# Reading a nanobody's interface one mutation at a time

Target: 3-hydroxyacyl-CoA dehydrogenase from Luteipulveratus, possibly a single domain of it: MDFRRPDADPYFGPQATGRADLPDPTAWARQVLAATLESISGARAPHQLTRCMTADVHARVVRRHRVSQRRGAAVQRTQVRRLRVDEPVDGVAEVAAVVVLDERVRAVAMRLNGADGRWLVTELVIG

Starting nanobody, numbered straight along the chain: QVQLQESGGGLVQPGGSLRLSCAASGTDVGINMVGWYRQAPGKERELVASIMSDDLTYYAESVEGRFTISRDNVKNTLYLQMNSLKPEDTAMYYCRDEYRYSWGQGTQVTVSS

Folding the sequences together gives this model.
């Protein structure tokens, strides 16, 4: 991609992060979503995701992880089949994906916000 | 500036192994989100594996269980250990720093009997 976005904000300190100081949201979202699905299925420890999402979103992942653990279910395969990213404003990404979870094809929506040089999942909806 | 240099490609028989290296300068592959991509003839470049600073890794389904991504923070080098290679793994392999949007020049992997 050509250099069409402005340079990073020169102001130092914790604040919203512009795109120049964030990793590729498509690559990031794919990795984090895959790890989240593995956690929901019981295959990945949810604490690995603590720094990738808000506390509210993380708590929902933990709850779903515990449900899967209590079922004693065999590890189910998860998959990210399709993933699209739209960036409505600098430092915000909206993700739509089609996944396999619990042997079903599910729609997923995520919202990512840039803060402190990192993406953070601030909303997660699994259909 | 940022320089990424891949090496370790070559010709190998099916079932064989290769270890790719990506030496970096001007960026820190020990802490950035970094990944390996590949491009086969007639196909788009695809993500093969990636690693984040929090030890979170990703593998494409086609390589999971056979490939391992790792890095050496002292040498500022990213690795891809490729085992049980198949003809379908034949491609030009690239490393990428996801923060800098930087690519290496690529290293060719050819799996052929």
């Amino acid at each position: 991609m050509d250099f069409r976005r402005p340079d990073a904000d020169p102001y130092f300190g914790p604040q919203a992060t512009g795109r120049a100081d964030l990793p590729d949201p498509t690559a990031w979202a794919r990795q984090v979503l895959a790890a989240t699905l593995e956690s929901i299925s019981g295959a990945r420890a949810p604490h690995q995701l603590t720094r990738c999402m808000t506390a509210d979103v993380h708590a929902r992942v933990v709850r779903r992880h515990r449900v899967s653990q209590r079922r004693g279910a065999a590890v189910q395969r998860t998959q990210v089949r399709r993933l699209r990213v739209d960036e409505p404003v600098d430092g915000v990404a909206e993700v739509a994906a089609v996944v396999v979870l619990d042997e079903r094809v599910r729609a997923v929506a995520m919202r990512l916000n840039g803060a402190d040089g990192r993406w953070l999942v601030t909303e997660l909806v699994i259909g | 500036q940022v320089q990424l240099q891949e090496s370790g490609g070559g010709l190998v028989q099916p079932g064989g192994s290769l270890r790719l290296s990506c030496a970096a300068s001007g960026t820190d592959v020990g802490i950035n989100m970094v990944g390996w991509y590949r491009q086969a003839p007639g196909k788009e470049r695809e993500l093969v594996a990636s690693i984040m600073s929090d030890d979170l890794t990703y593998y494409a389904e086609s390589v999971e269980g056979r490939f391992t991504i790792s890095r050496d923070n002292v040498k500022n080098t990213l690795y891809l250990q490729m085992n049980s290679l198949k003809p379908e793994d034949t491609a030009m392999y690239y490393c990428r720093d996801e923060y800098r949007y930087s690519w290496g020049q690529g290293t060719q992997v050819t799996v052929s009997s």

Every structure and every binding outcome below is computed, not measured, and any of them could be mistaken.

1. Does S50->Q weaken or strengthen binding to the target, compared with the parent, meaning the best design so far? It is predicted to weaken it, and by a lot, so the parent stays. S50 sits in CDR2, the binder's second variable loop, where its small side chain hydrogen-bonds to the target's Q31. Glutamine can also hydrogen-bond, but the model finds no dependable placement for this variant. The likely problem is size: glutamine is much longer than serine, and this spot may have no room for it.

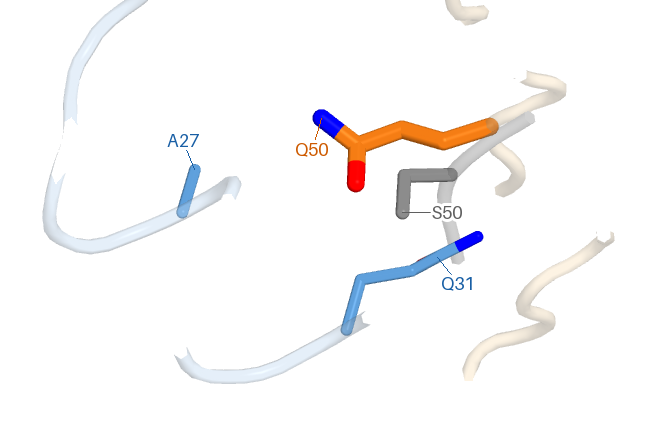
Close-up of S50->Q, with the old side chain in gray, the new one in orange and the target's A27 and Q31 in blue. In every panel, a dashed line is a polar contact in that particular model; the text counts only contacts that most of the models share.

2. Does the D54->L + Y101->L variant outperform the parent at binding? No, it is predicted to underperform badly, and the parent is kept. In CDR2, the binder's D54 forms salt bridges with the target's R51 and R118. In CDR3, Y101 hydrogen-bonds to the target's R19 and rests against R19 and D24. Leucine can neither pair with an arginine's charge nor form a side-chain hydrogen bond, which probably hurts in such a charged neighborhood. The two changes came together, so neither can be blamed alone, and the variant has no reliable modelled pose.

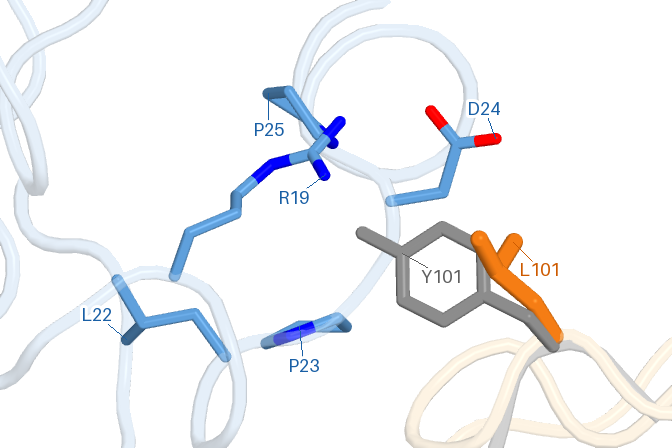
Close-up of Y101->L, laid onto the parent's pose, with the target's R19, L22, P23, D24 and P25.

3. Assume I31->N + Y101->K were introduced. Is binding to the target predicted to drop? No, it is predicted to rise, and this variant becomes the parent. Residue 31, in CDR1, has no lasting contact with the target either before or after. At 101, lysine replaces tyrosine's contacts with hydrogen bonds to the backbone of the target's R19 and L22. Its positive charge does lie near that of R19, and elsewhere D54 loses its salt bridge with R51. The new hydrogen bonds may outweigh those costs, but the pair was never split.

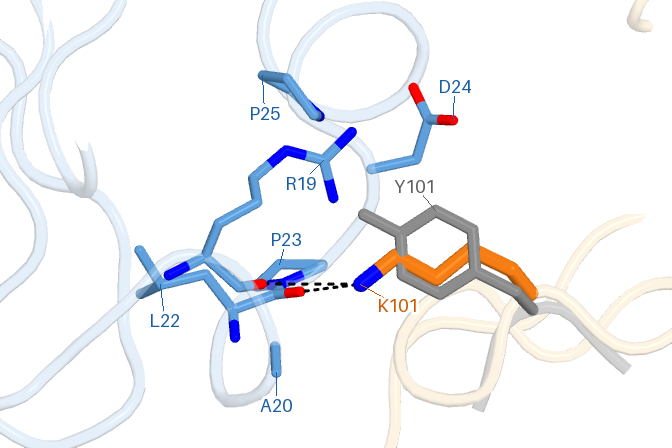
Close-up of Y101->K, with the target's R19, A20, L22, P23, D24 and P25.

4. Would you expect I51->N + L56->K to loosen this binder's hold on the target? Yes, the predicted hold loosens severely, and the parent stands. Both residues are in CDR2. I51 only grazes the target's Q31, while L56 lies against A35 and hydrogen-bonds to Q31 through its own backbone. Lysine would bring a positive charge to a place where leucine meets a greasy alanine, a plausible reason for the failure. Asparagine could share the blame, and no trustworthy pose exists to settle it.

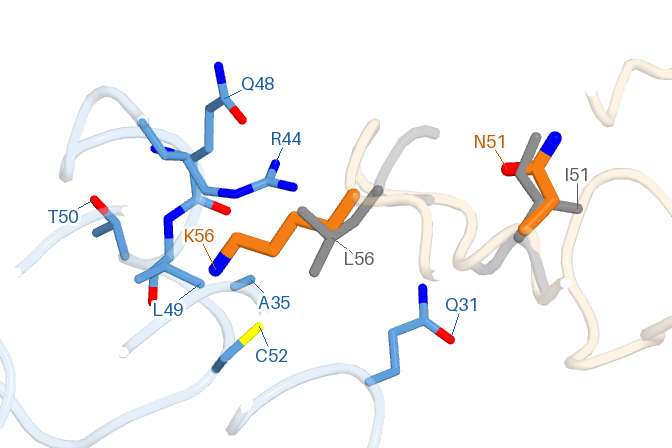
Close-up of L56->K + I51->N, laid onto the parent's pose, with the target's Q31, A35, R44, Q48, L49, T50 and C52.

5. Does S53->W + Y99->N weaken or strengthen binding to the target? It is predicted to strengthen it, and the variant is the new parent. S53, in CDR2, had no steady contact, whereas W53 lies against the target's R51 and R118. In CDR3, Y99 covered D21, L22 and P23 and hydrogen-bonded to the backbone of G117. N99 keeps the contact with P23 and hydrogen-bonds to the backbone of both D21 and G117. A broad aromatic ring can sit well on arginine side chains, so tryptophan may help, though the gain belongs to the pair.

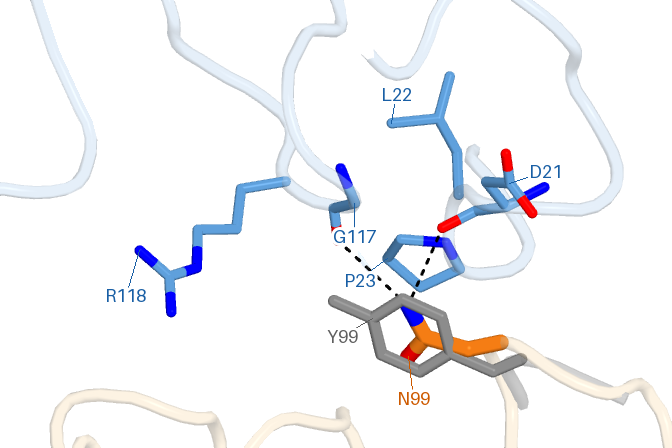
Close-up of Y99->N, with the target's D21, L22, P23, G117 and R118.

6. Does the S50->L + N99->W variant outperform the parent at binding? No, it is predicted to fall far short, and the parent is unchanged. The binder's S50 still hydrogen-bonds to the target's Q31, and N99 holds the backbone of D21 and G117. Leucine cannot make the first bond, and tryptophan is far bulkier than the asparagine it replaces. Either loss could matter, but the two were changed together and the model gives no pose worth interpreting.

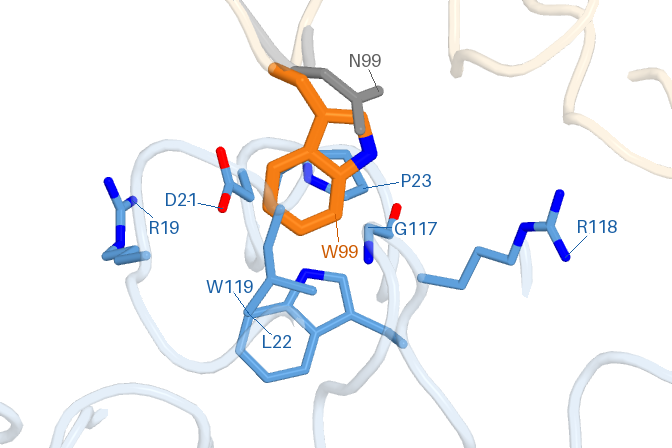
Close-up of N99->W, laid onto the parent's pose, with the target's R19, D21, L22, P23, G117, R118 and W119.

7. Assume N31->F were introduced. Is binding to the target predicted to drop? No, it is predicted to stay level, so the parent is retained. In CDR1, N31 makes only slight contact with the target's R118, while F31 spreads over D116, G117 and R118. The binder's D54 also regains its salt bridge with R51. More contact brings no predicted gain here, and the contacts do not say why.

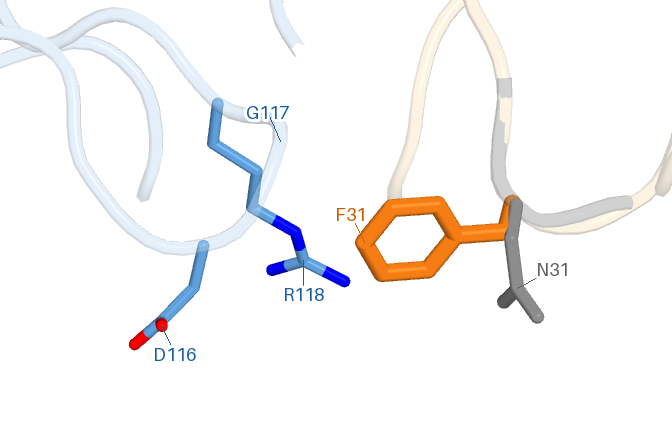
Close-up of N31->F, with the target's D116, G117 and R118.

8. Would you expect R96->F + N99->D to loosen this binder's hold on the target? Yes, the predicted hold is weaker, and the parent remains. Both residues are in CDR3. R96 touches the target's D24 only lightly, and F96 has no steady contact. At 99, aspartate loses the hydrogen bonds to the backbone of D21 and G117 and keeps just a faint touch on P23. Aspartate's negative charge may be unwelcome near the target's own D21, although the paired change at 96 clouds the verdict.

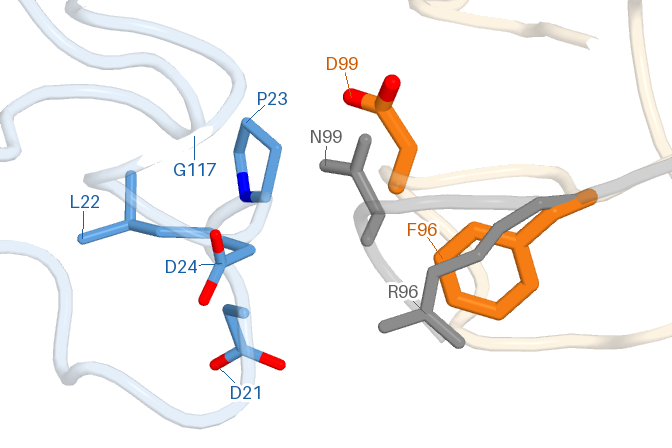
Close-up of N99->D + R96->F, with the target's D21, L22, P23, D24 and G117.

9. Does M33->V weaken or strengthen binding to the target? It is predicted to weaken it greatly, and the parent holds. M33, in CDR1, reaches across the target's P23, A27, W28 and Q31. V33 touches only P23. Valine is just as greasy but shorter, so the likeliest loss is reach. This mutation was made alone, which makes it clear evidence, within the model, that methionine matters here.

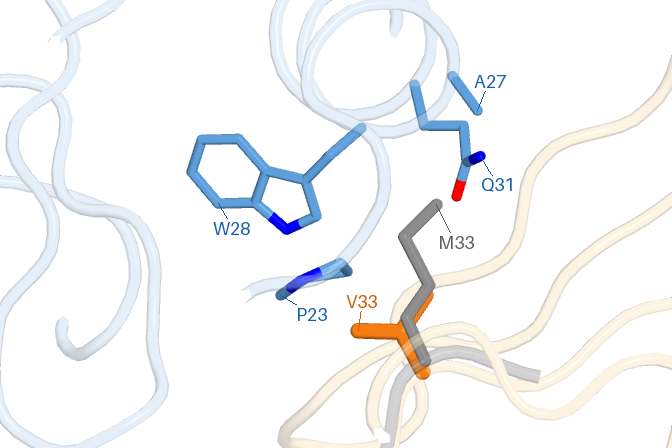
Close-up of M33->V, with the target's P23, A27, W28 and Q31.

10. Does the S50->T + L56->T variant outperform the parent at binding? No, it is predicted to do far worse, and the parent carries on. In CDR2, S50 hydrogen-bonds to the target's Q31, and L56 now lies against A35 and L49. Threonine at 56 is smaller and more polar than leucine, a poor match for those greasy neighbors. At 50 it keeps serine's hydroxyl and adds a little bulk. Which change does more harm is unknown, since no convincing pose emerges.

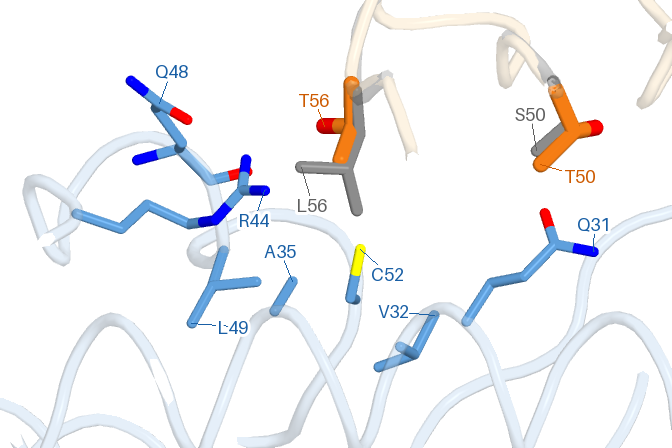
Close-up of L56->T + S50->T, laid onto the parent's pose, with the target's Q31, V32, A35, R44, Q48, L49 and C52.

11. Assume Y58->L + K101->W were introduced. Is binding to the target predicted to drop? Yes, it is predicted to drop sharply, and the parent is kept. Y58, in CDR2, rests on the target's Q31 and A34. K101, in CDR3, hydrogen-bonds to the backbone of R19 and L22. Leucine gives up tyrosine's aromatic ring, and tryptophan gives up lysine's charge and flexible reach. Either could be costly, but the pair hides the individual effects and the modelled pose is unreliable.

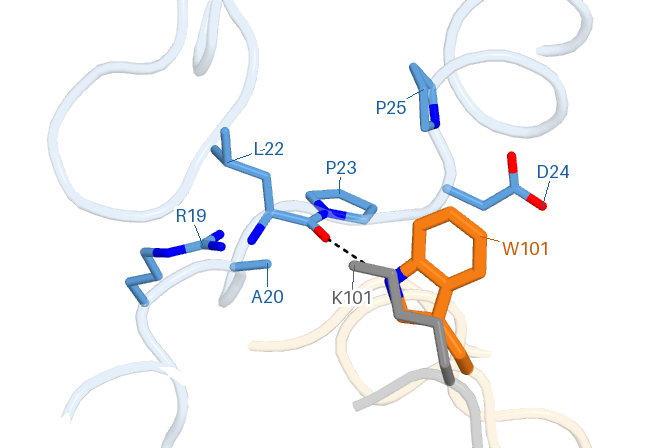
Close-up of K101->W, with the target's R19, A20, L22, P23, D24 and P25.

12. Would you expect S50->R + D54->F to loosen this binder's hold on the target? Yes, it is predicted to loosen dramatically, and the parent stays. S50 hydrogen-bonds to the target's Q31, and D54 lies against R51. Arginine is far larger than serine, so crowding at 50 is a reasonable suspicion. Phenylalanine also removes a negative charge beside the target's R51. There is no sound pose to separate the two.

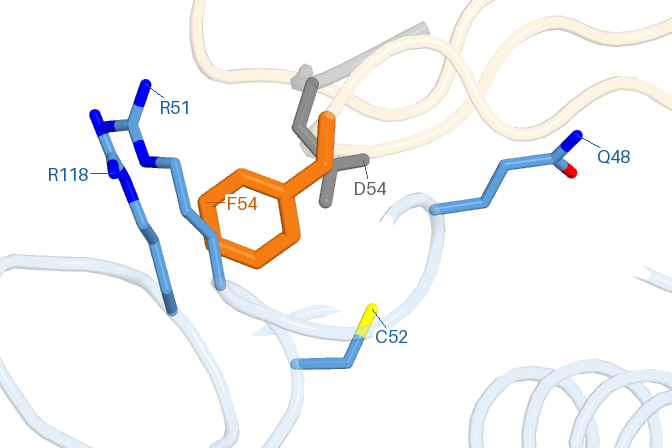
Close-up of D54->F, with the target's Q48, R51, C52 and R118.

13. Does W53->Y + R96->H weaken or strengthen binding to the target? Neither; the prediction is steady, and the parent is not replaced. Y53 still lies against the target's R51 and R118, and it adds contact with W28 plus hydrogen bonds to W28 and the backbone of W119. H96 loses R96's light touch on D24. Both residues at 53 are aromatic, which may be why the swap is tolerated, at least alongside histidine at 96.

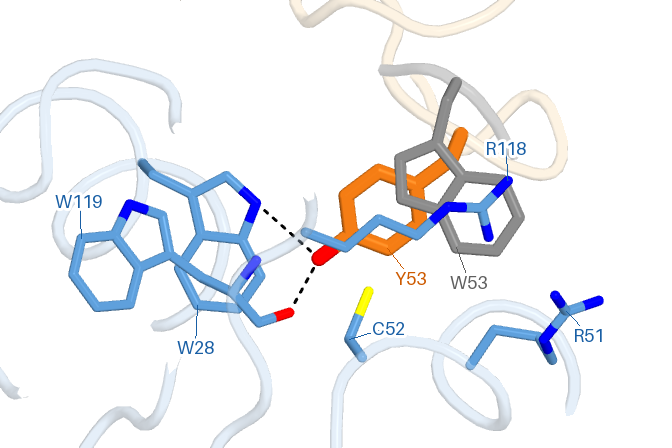
Close-up of W53->Y, with the target's W28, R51, C52, R118 and W119.

14. Does the Y58->A + R96->T variant outperform the parent at binding? No, it is predicted to underperform by a wide margin, and the parent remains. Y58 covers the target's Q31 and A34, while R96 barely meets D24. Alanine has almost no side chain with which to replace tyrosine's coverage, so that is the likelier weak point. It remains an inference, because the changes were paired and the pose is not dependable.

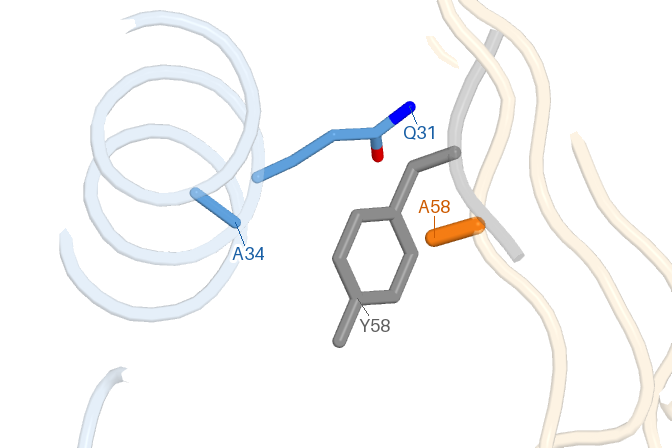
Close-up of Y58->A, with the target's Q31 and A34.

15. Assume Y58->R were introduced. Is binding to the target predicted to drop? Yes, it is predicted to drop steeply, and the parent is kept. R58 still lies against the target's Q31 and picks up R30, but it loses A34. It also sets its positive charge close to that of R30, so repulsion is a plausible cause. With no other mutation present, this trial supports tyrosine at 58 directly.

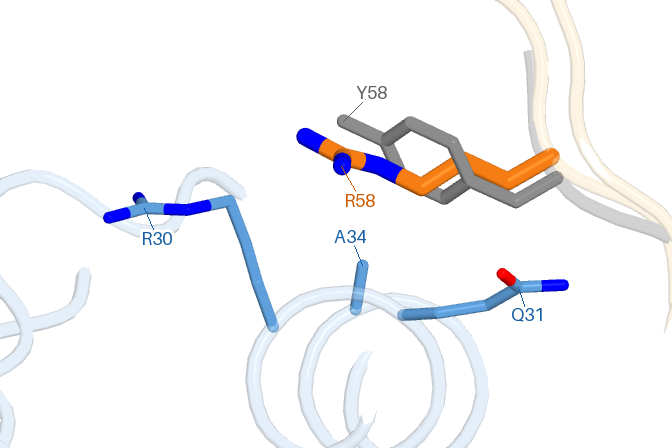
Close-up of Y58->R, with the target's R30, Q31 and A34.

16. Would you expect D54->G to loosen this binder's hold on the target? No, it is predicted to tighten it, and the variant becomes the parent. D54 lies against the target's R51, while G54 scarcely meets it. L56 gains contact with C52, yet M33 loses Q31 and E98 loses its backbone hydrogen bond with D24. Removing a negative charge beside an arginine would normally look unhelpful, and these contacts do not explain the gain.

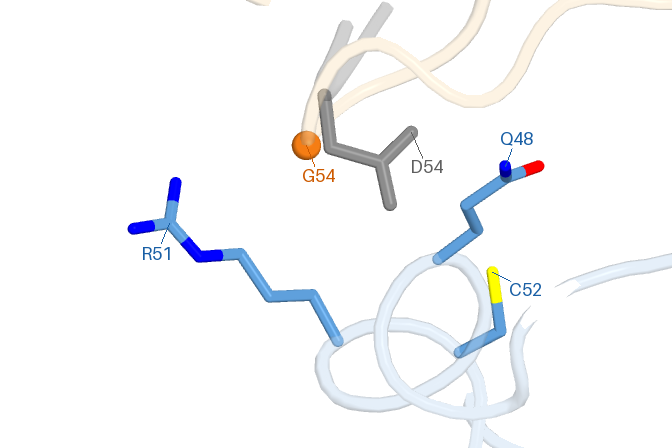
Close-up of D54->G, with the target's Q48, R51 and C52.

The best design overall is this last variant, which differs from the start by I31->N, S53->W, D54->G, Y99->N and Y101->K and is predicted to bind far better: QVQLQESGGGLVQPGGSLRLSCAASGTDVGNNMVGWYRQAPGKERELVASIMWGDLTYYAESVEGRFTISRDNVKNTLYLQMNSLKPEDTAMYYCRDENRKSWGQGTQVTVSS

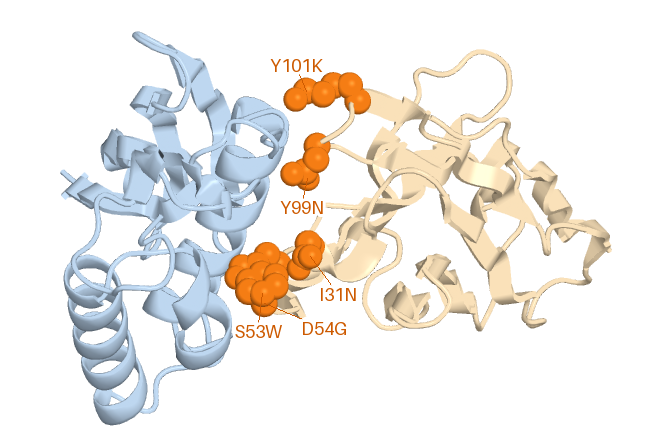
The whole complex, with the target in pale blue, the binder in pale orange, and the side chains that differ from the start as orange spheres.

What does this target want from a binder? The predictions favor a firm core around the target's Q31. At 50, keep serine: glutamine fails alone, and leucine, threonine and arginine all fail in pairs. At 33, keep a long, greasy methionine. At 58, keep tyrosine, since arginine fails alone and leucine and alanine fail in pairs. At 56, leucine suits the greasy surface around A35 and L49; lysine and threonine both appear in failed pairs.

Around that core, the predictions favor an aromatic residue at 53, beside the target's R51 and R118, with tryptophan and tyrosine about equal. At 99, asparagine can hydrogen-bond to the target's backbone, while aspartate and tryptophan appear in weaker pairs. At 101, lysine does the same, while leucine and tryptophan appear in failed pairs. The gains that brought in W53, N99 and K101 also came from pairs, so their separate shares are unknown.

Position 54 favors glycine over aspartate, for reasons that remain unclear, while leucine and phenylalanine there appear only in failed pairs. Position 31 accepts asparagine or phenylalanine equally. Above all, avoid bulk at 50, a shortened side chain at 33 and a positive charge at 58.